Client: Which surface of the target does my minibinder cover? The target is an Lrp/AsnC family transcriptional regulator from Alphaproteobacteria, possibly one domain of it.

Target: MALVFVQFRCTPGTTYAVADAIWDREVVSEMYSTSGDYDLIAKVYIPDDQDSGHYLSSKLFDIPDIQRTLTTMTFKAF

Starting binder: GEYGTVTVDQNPGPPGGPATVTASASPELEIVSVEIVEDTDDEVEVVVRFREVEDENNRETELSFRMRRPPPQ

Predicted starting complex, target first:
């Protein structure tokens, strides 16, 4: 399993709807609302046989009202 | 322990603008290079090269990531 964190900036007023859509995709392990430049942060575990960026973005980034993403991919673990 | 991260920021400015990438690593690793090798309307591709600092053979590892863009508003 590869570990990825992604932060989303949502169209103003849409954050709850975007969060619900993200949850419904059943790929995130944890998600929180945040303040600042981004509205949501999600933690995702990705199968080792997948390109982690493509897996994440293919499952999540077609959700409407995502304006900006900050994706942090890990490539070795403790 | 040994770890590294690659962070990709899509649409940091105007929607559809260029992505940016950074990488960081624990002291046991050295990031040799990080590059955006493709940045189109549909997809970003990033390549990271790193090595273990104590590897006597200085072997480099290459990782690549492809990521779809969120559609512009």
């Amino acid at each position: 399993m590869a570990l990825v964190f992604v932060q989303f900036r949502c169209t103003p007023g849409t954050t709850y709807a975007v969060a619900d859509a993200i949850w419904d995709r059943e790929v995130v392990s944890e998600m929180y609302s945040t303040s600042g430049d981004y509205d949501l942060i999600a933690k995702v575990y990705i199968p080792d046989d997948q390109d982690s960026g493509h897996y994440l973005s293919s499952k999540l980034f077609d959700i409407p009202d995502i304006q900006r993403t900050l994706t942090t991919m890990t490539f070795k673990a403790f | 322990g040994e770890y590294g991260t690659v962070t990709v920021d899509q649409n940091p400015g105007p929607p559809g603008g260029p992505a940016t990438v950074t990488a960081s690593a624990s002291p046991e690793l050295e990031i040799v290079s990080v590059e955006i090798v493709e940045d189109t309307d549909d997809e970003v591709e990033v390549v990271v090269r790193f090595r273990e600092v104590e590897d006597e053979n200085n072997r480099e590892t290459e990782l690549s990531f492809r990521m779809r863009r969120p559609p512009p508003q």

Consultant: It covers the target's strand from Gln67 to Phe75, the following Lys76, and a helical patch including Gly53 and Phe61. The binder's first strand pairs with that strand through backbone hydrogen bonds, while its fifth reaches the helical patch. Structures and outcomes here are computed predictions, not measurements.

Client: How does the binder fare with p.Gln10Ala + p.Asn11Asp + p.Phe65Ala + p.Arg66His?

Consultant: Predicted binding is greatly reduced. No reliable pose emerges, so new contacts are unknown. Alanine removes the binder ring lying against target Met73, a plausible cost, but no swap is isolated.

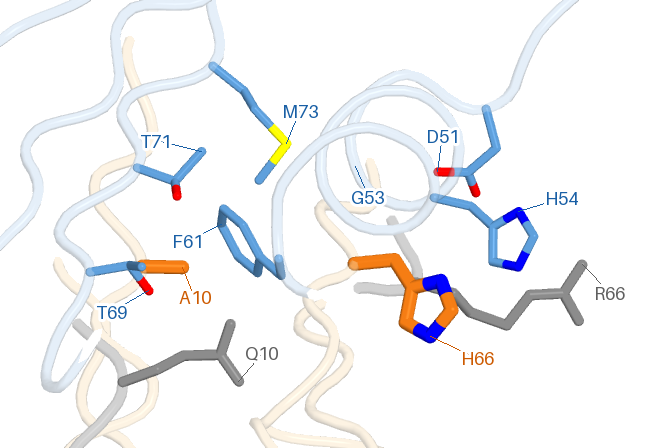
Binder p.Arg66His and p.Gln10Ala overlaid on the earlier pose near target His54 and Thr69, with old side chains gray, new ones orange and target residues blue. Here and below, any dashes link polar atoms that lie close in one sampled model; the text counts only contacts that most of the models share.

Client: What about p.Glu2Trp + p.Thr7Ser + p.Asp9Ala + p.Gln73Thr?

Consultant: This mutant comes out behind in the prediction. Binder Glu2 and Asp9 form salt bridges with target Lys76 and Arg68, respectively, which tryptophan and alanine cannot do. The hydrogen bond to target Tyr38 also goes, and packing against Leu70 fades. Any of these losses may contribute.

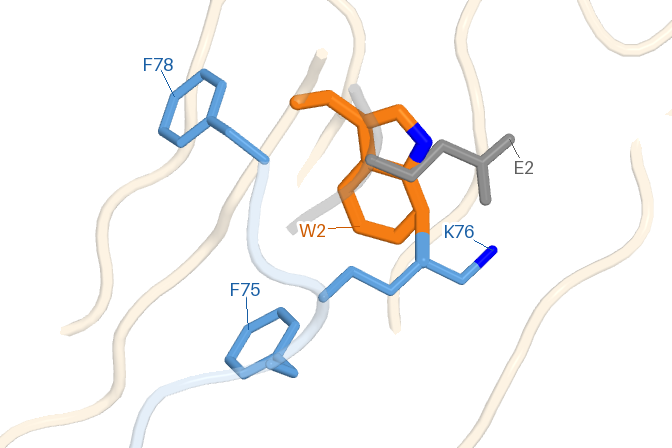
Binder p.Glu2Trp beside target Phe75, Lys76 and Phe78.

Client: And p.Gly1Tyr + p.Val6Phe + p.Arg66Gln + p.Pro70Met?

Consultant: The calculation disfavors it. Binder Phe6 keeps valine's backbone pairing and adds packing against target Met73, but the pose shifts, and binder Thr7 loses its hydrogen bond to target Thr72. Extra bulk may disturb the paired strands.

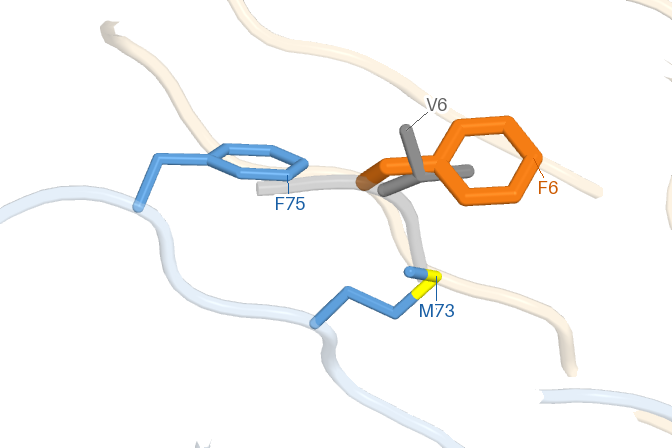
Binder p.Val6Phe with target Met73 and Phe75.

Client: How about p.Gly4Thr + p.Asn11Asp + p.Phe65His + p.Arg66Ser?

Consultant: The modelled interface deteriorates sharply, leaving no trustworthy pose. In the running best, binder Gly4 pairs with target Phe75 and binder Phe65 meets target Met73. The more polar histidine may suit methionine poorly, though the other swaps could matter as much.

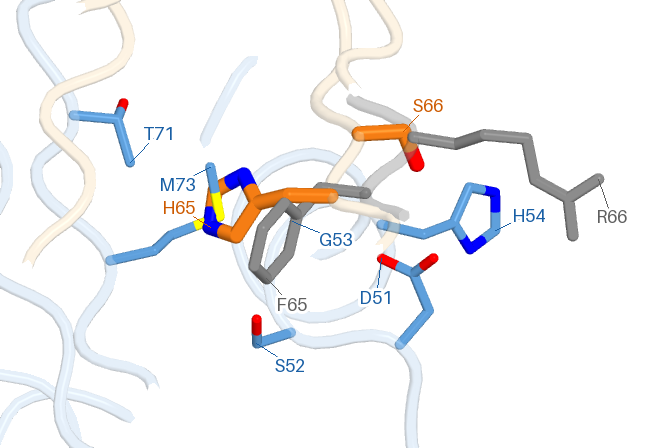
Binder p.Phe65His and p.Arg66Ser overlaid on the earlier pose near target His54 and Met73.

Client: What does p.Val6Leu + p.Ile31Lys + p.Phe50Leu + p.Ser64Gly do?

Consultant: It is predicted to diminish binding. Binder Phe50 rests against target Phe75 and Lys76, whereas Leu50 finds no lasting contact. The pose moves, and a new backbone bond from binder Gly64 to target His54 apparently fails to compensate.

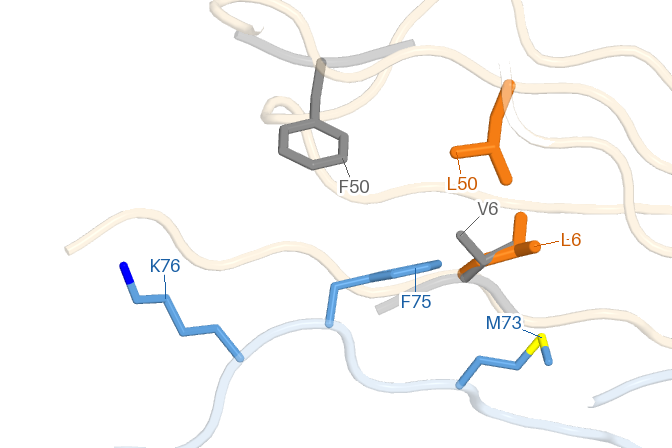
Binder p.Val6Leu and p.Phe50Leu near target Met73, Phe75 and Lys76.

Client: And p.Leu29Glu?

Consultant: It is strongly disfavored by the calculation. Binder Leu29, on the third strand, lies against target Lys76. Glutamate might seem a natural partner for lysine, yet no dependable pose results, suggesting that this spot needs a nonpolar surface.

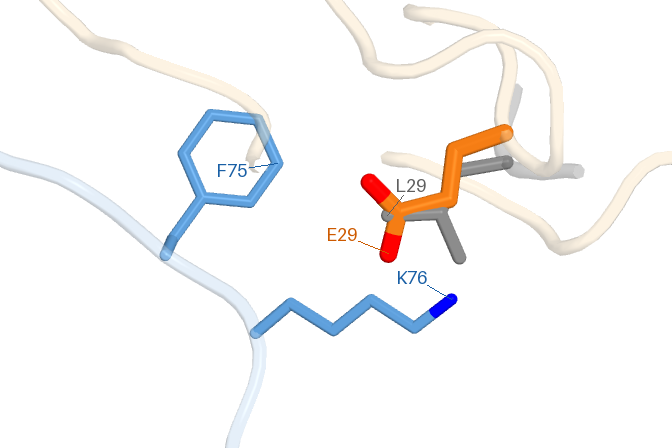
Binder p.Leu29Glu beside target Phe75 and Lys76.

Client: What about p.Phe50Leu alone?

Consultant: Predicted binding is much reduced, and the binder cannot be placed reliably. Leucine is still hydrophobic, so this fourth-strand position probably needs the ring's reach or flat face to meet target Phe75 and Lys76.

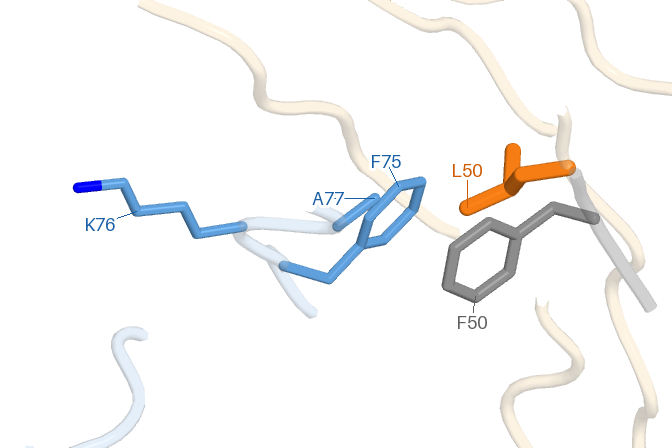
Binder p.Phe50Leu with target Phe75, Lys76 and Ala77.

Client: And p.Gln73Arg, at the binder's tail?

Consultant: The modelled interface deteriorates. Glutamine only grazes the target; arginine settles against target Gln67 but approaches target Arg9. Repulsion between positive charges is a likely cause.

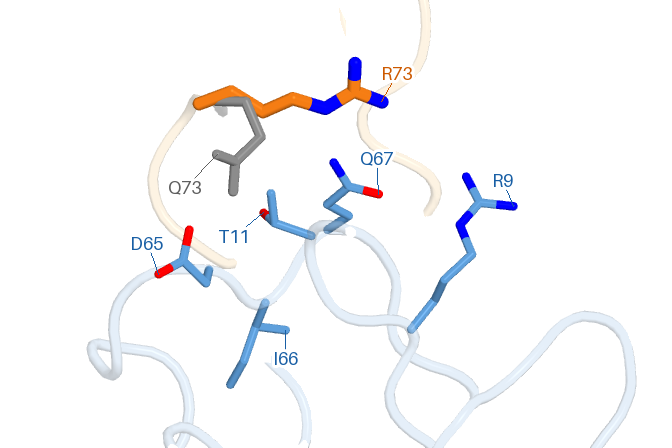
Binder p.Gln73Arg near target Arg9 and Gln67.

Client: How does p.Val8Met + p.Asn11Lys + p.Ser64Asn + p.Met67Tyr compare?

Consultant: It comes out far behind in the prediction, so the starting design remains the running best. Binder Lys11 gives up asparagine's hydrogen bond to target Gln67 and puts positive charge beside target Arg68. That may hurt, as may the rearranged fifth-strand packing, where binder Tyr67 lacks methionine's contacts with target Gly53 and Thr71.

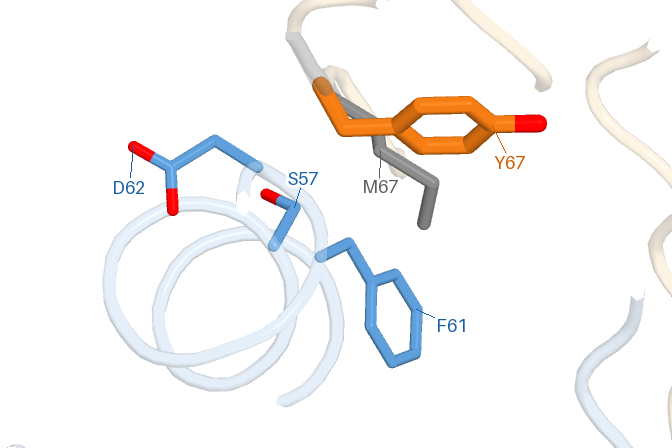
Binder p.Met67Tyr near target Ser57 and Phe61, with the old binder overlaid on the new pose.

Client: What about p.Pro12Leu?

Consultant: Predicted binding is greatly improved, making this the running best. Binder Pro12, just past the first strand, only brushes target Arg68. Leu12 lies against target Gln67 and forms a backbone hydrogen bond with it. Proline has no amide hydrogen and restricts the backbone, so replacing it plausibly lets the pairing extend. The pose also shifts, bringing binder Leu29 onto target Phe75 and binder Leu63 onto target Met73.

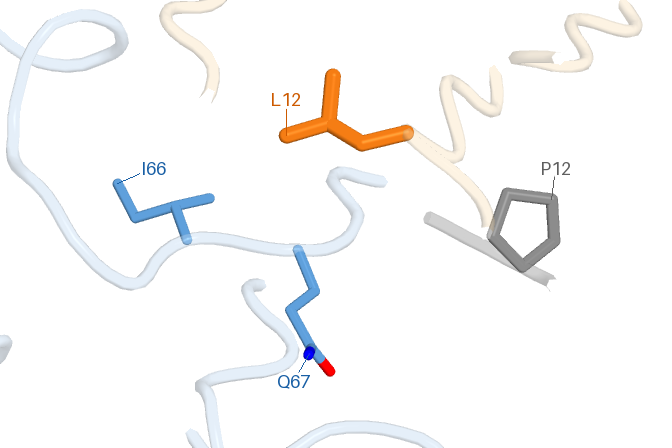
Binder p.Pro12Leu near target Ile66 and Gln67, with the old binder overlaid on the new pose.

Client: With Leu12 carried forward, what does p.Ser64Tyr do?

Consultant: It is predicted to diminish binding. Binder Ser64 skims the helical patch, while tyrosine leans on target His54. That added contact doesn't explain the decline.

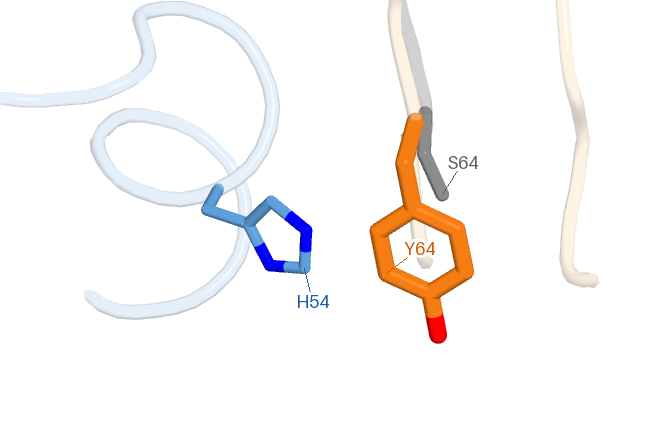
Binder p.Ser64Tyr beside target His54.

Client: And p.Tyr3Met + p.Asp9Tyr + p.Asn11Tyr + p.Met67Gln?

Consultant: The calculation strongly disfavors this mutant and offers no credible pose. It removes the binder acid paired with target Arg68 and puts polar glutamine where binder Met67 meets target Phe61 and Ile66. Both look costly, but their effects cannot be separated from the rest.

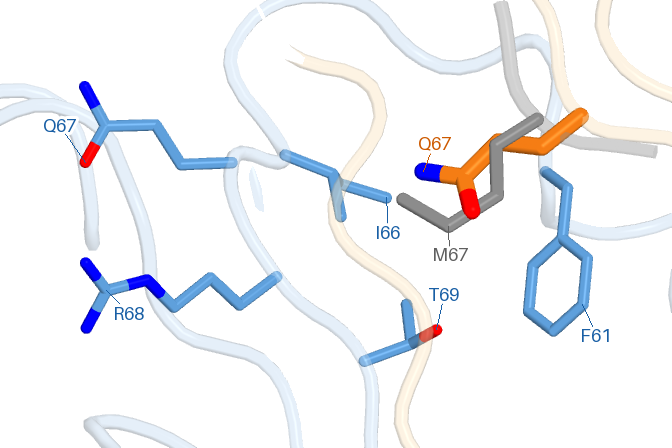
Binder p.Met67Gln near target Phe61, Ile66 and Thr69.

Client: How about p.Gln10Ser + p.Ser64Arg + p.Met67Phe + p.Pro70Arg?

Consultant: It comes out ahead in the prediction, and all four swaps join the running best. Binder Phe67 takes over methionine's contacts with target Phe61 and Thr69, binder Ser10 keeps the backbone pairing, and neither arginine engages much. Elsewhere, binder Phe65 gains target Leu56 and binder Pro71 gains target Pro64. Aromatic packing may help, though no swap can take sole credit.

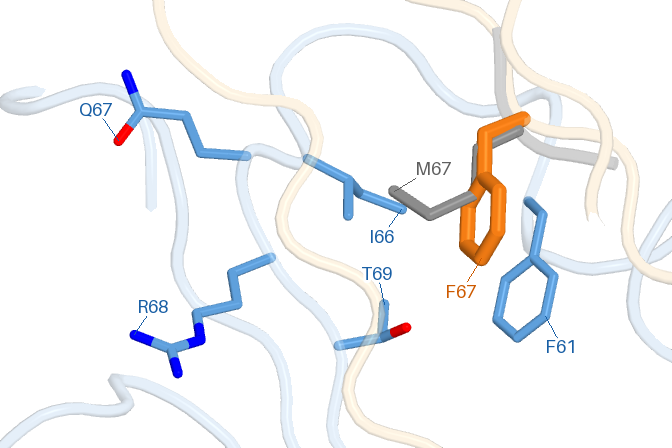
Binder p.Met67Phe with target Phe61, Ile66 and Thr69.

Client: On that background, p.Val8Ile?

Consultant: Predicted binding is essentially unchanged, and the swap isn't kept. Either residue pairs with target Thr71 through the backbone, which an extra methyl group apparently leaves undisturbed.

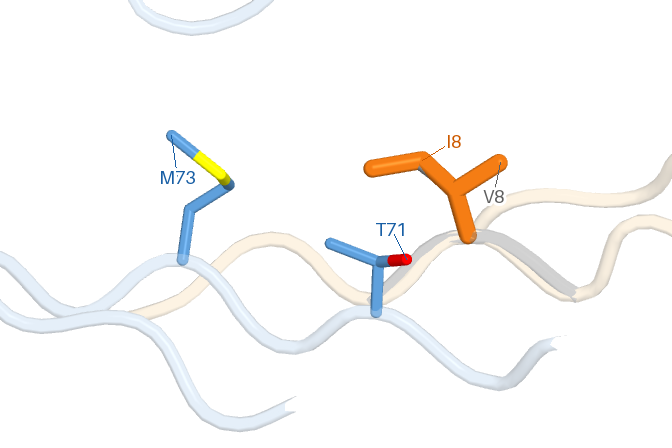
Binder p.Val8Ile beside target Thr71 and Met73.

Client: What about p.Tyr3Gly + p.Asn11Asp + p.Arg59Asp + p.Phe67Tyr?

Consultant: It comes out about level in the prediction, so the running best stands. Binder Asp11 gains salt bridges to target Arg9 and Arg68, and binder Tyr67 adds a hydrogen bond to target Thr69. Losing binder Tyr3's packing against target Lys76 and Ala77 may offset those gains.

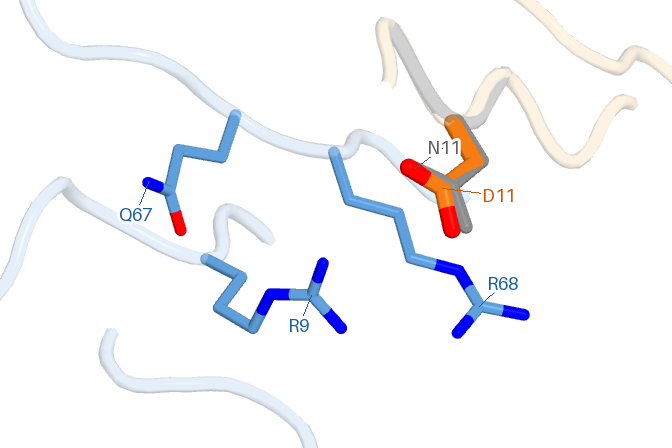
Binder p.Asn11Asp near target Arg9, Gln67 and Arg68.

Client: And p.Ser10Glu + p.Leu63Tyr + p.Phe65Trp + p.Phe67Ile?

Consultant: The modelled interface deteriorates markedly. Binder Phe65 sits among target Gly53, Leu56, Phe61 and Thr71; tryptophan trades Leu56 and Thr71 for Met73. Binder Tyr63 adds contact with target Phe75. The larger side chains may fit less well, but the contacts don't single out a cause.

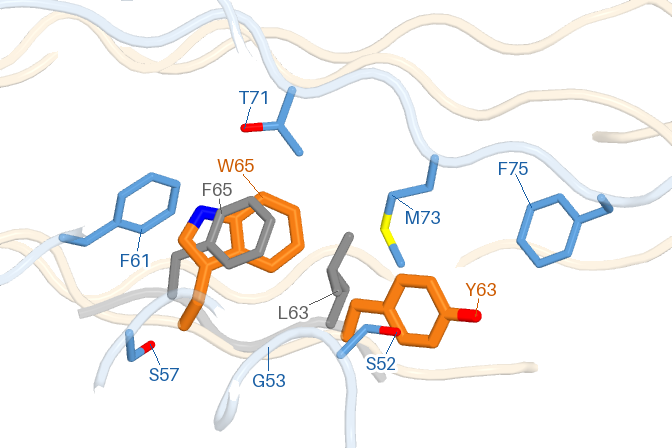
Binder p.Phe65Trp and p.Leu63Tyr near target Phe61, Met73 and Phe75.

Client: What does p.Thr7Val do?

Consultant: The calculation shows no real preference, and threonine stays. Valine keeps contact with target Leu70 and replaces the hydrogen bond to target Thr72 with packing. The two side chains have similar shapes, so the hydroxyl seems dispensable.

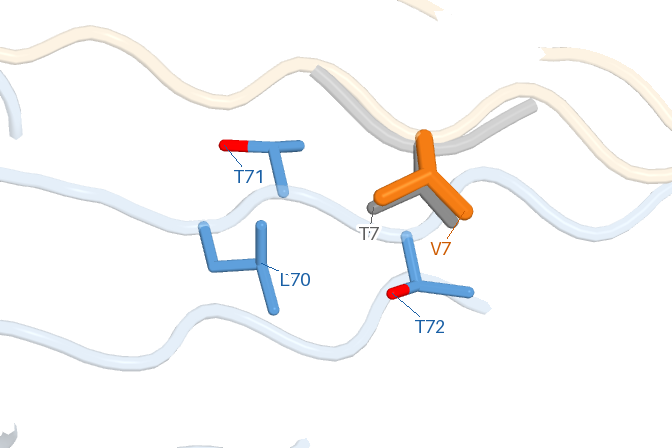
Binder p.Thr7Val beside target Leu70 and Thr72.

Client: And p.Tyr3Lys?

Consultant: Predicted binding is about the same, so tyrosine remains. Lysine still lies against target Lys76, though no longer Ala77, suggesting that this binder loop position doesn't require a ring.

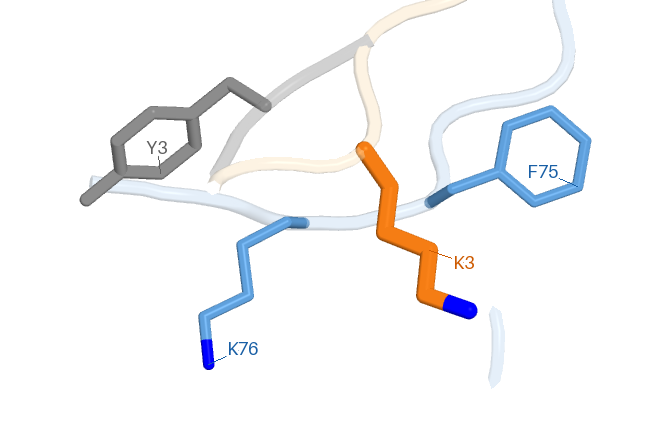
Binder p.Tyr3Lys near target Phe75 and Lys76, with the old binder overlaid on the new pose.

Client: How about p.Ser10His + p.Phe50Tyr + p.Phe65Tyr + p.Phe67Met?

Consultant: It falls far behind in the prediction. Binder Tyr50 loses target Phe75, binder Tyr65 leaves target Gly53, Leu56 and Thr71 while bonding to Thr69, and binder Met67 scarcely reaches target Phe61. Hydroxyls may be unwelcome in these nonpolar contacts, although none of the swaps is isolated.

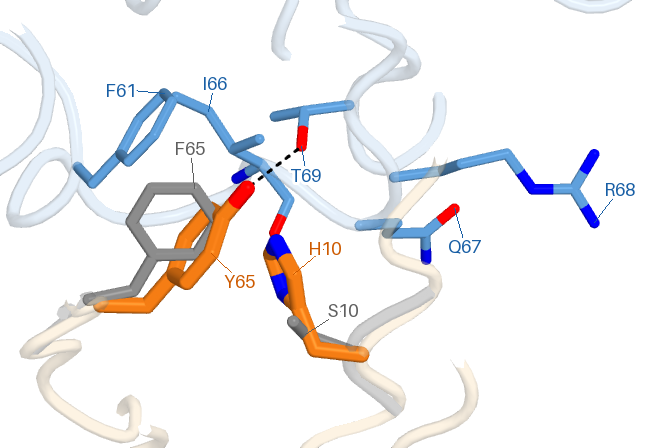
Binder p.Phe65Tyr and p.Ser10His near target Phe61, Gln67 and Thr69, with the old binder overlaid on the new pose.

Client: Which design is best overall?

Consultant: The one carrying p.Gln10Ser + p.Pro12Leu + p.Ser64Arg + p.Met67Phe + p.Pro70Arg. Its interface is confidently modelled, and its predicted binding is far better than the starting design's.

Its sequence: GEYGTVTVDSNLGPPGGPATVTASASPELEIVSVEIVEDTDDEVEVVVRFREVEDENNRETELRFRFRRRPPQ

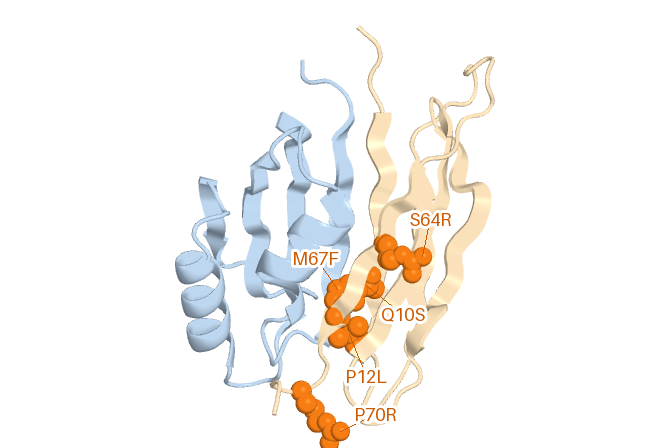
The final complex, with the target pale blue, the binder pale orange and side chains changed from the start as orange spheres.

Client: So what does this target want from a binder?

Consultant: The predictions favor a strand paired along target Gln67 to Phe75 through binder positions 4, 6, 8, 10 and 12, with leucine in place of proline at 12 as the clearest gain. Conservative swaps at 7 and 8 are tolerated, as is lysine at 3.

They also favor nonpolar side chains beside that strand. Single swaps support binder Leu29 and Phe50, both against target Phe75. Combined swaps suggest, less firmly, binder Leu63 against target Met73, binder Phe65 and Phe67 around target Phe61, and an acid at binder position 9 facing target Arg68.

The predictions argue against positive charge near target Arg9 and probably Arg68. On the binder, they disfavor glutamate at 29, leucine at 50, tyrosine at 64 and, tentatively, replacing Phe65 with something smaller, larger or more polar.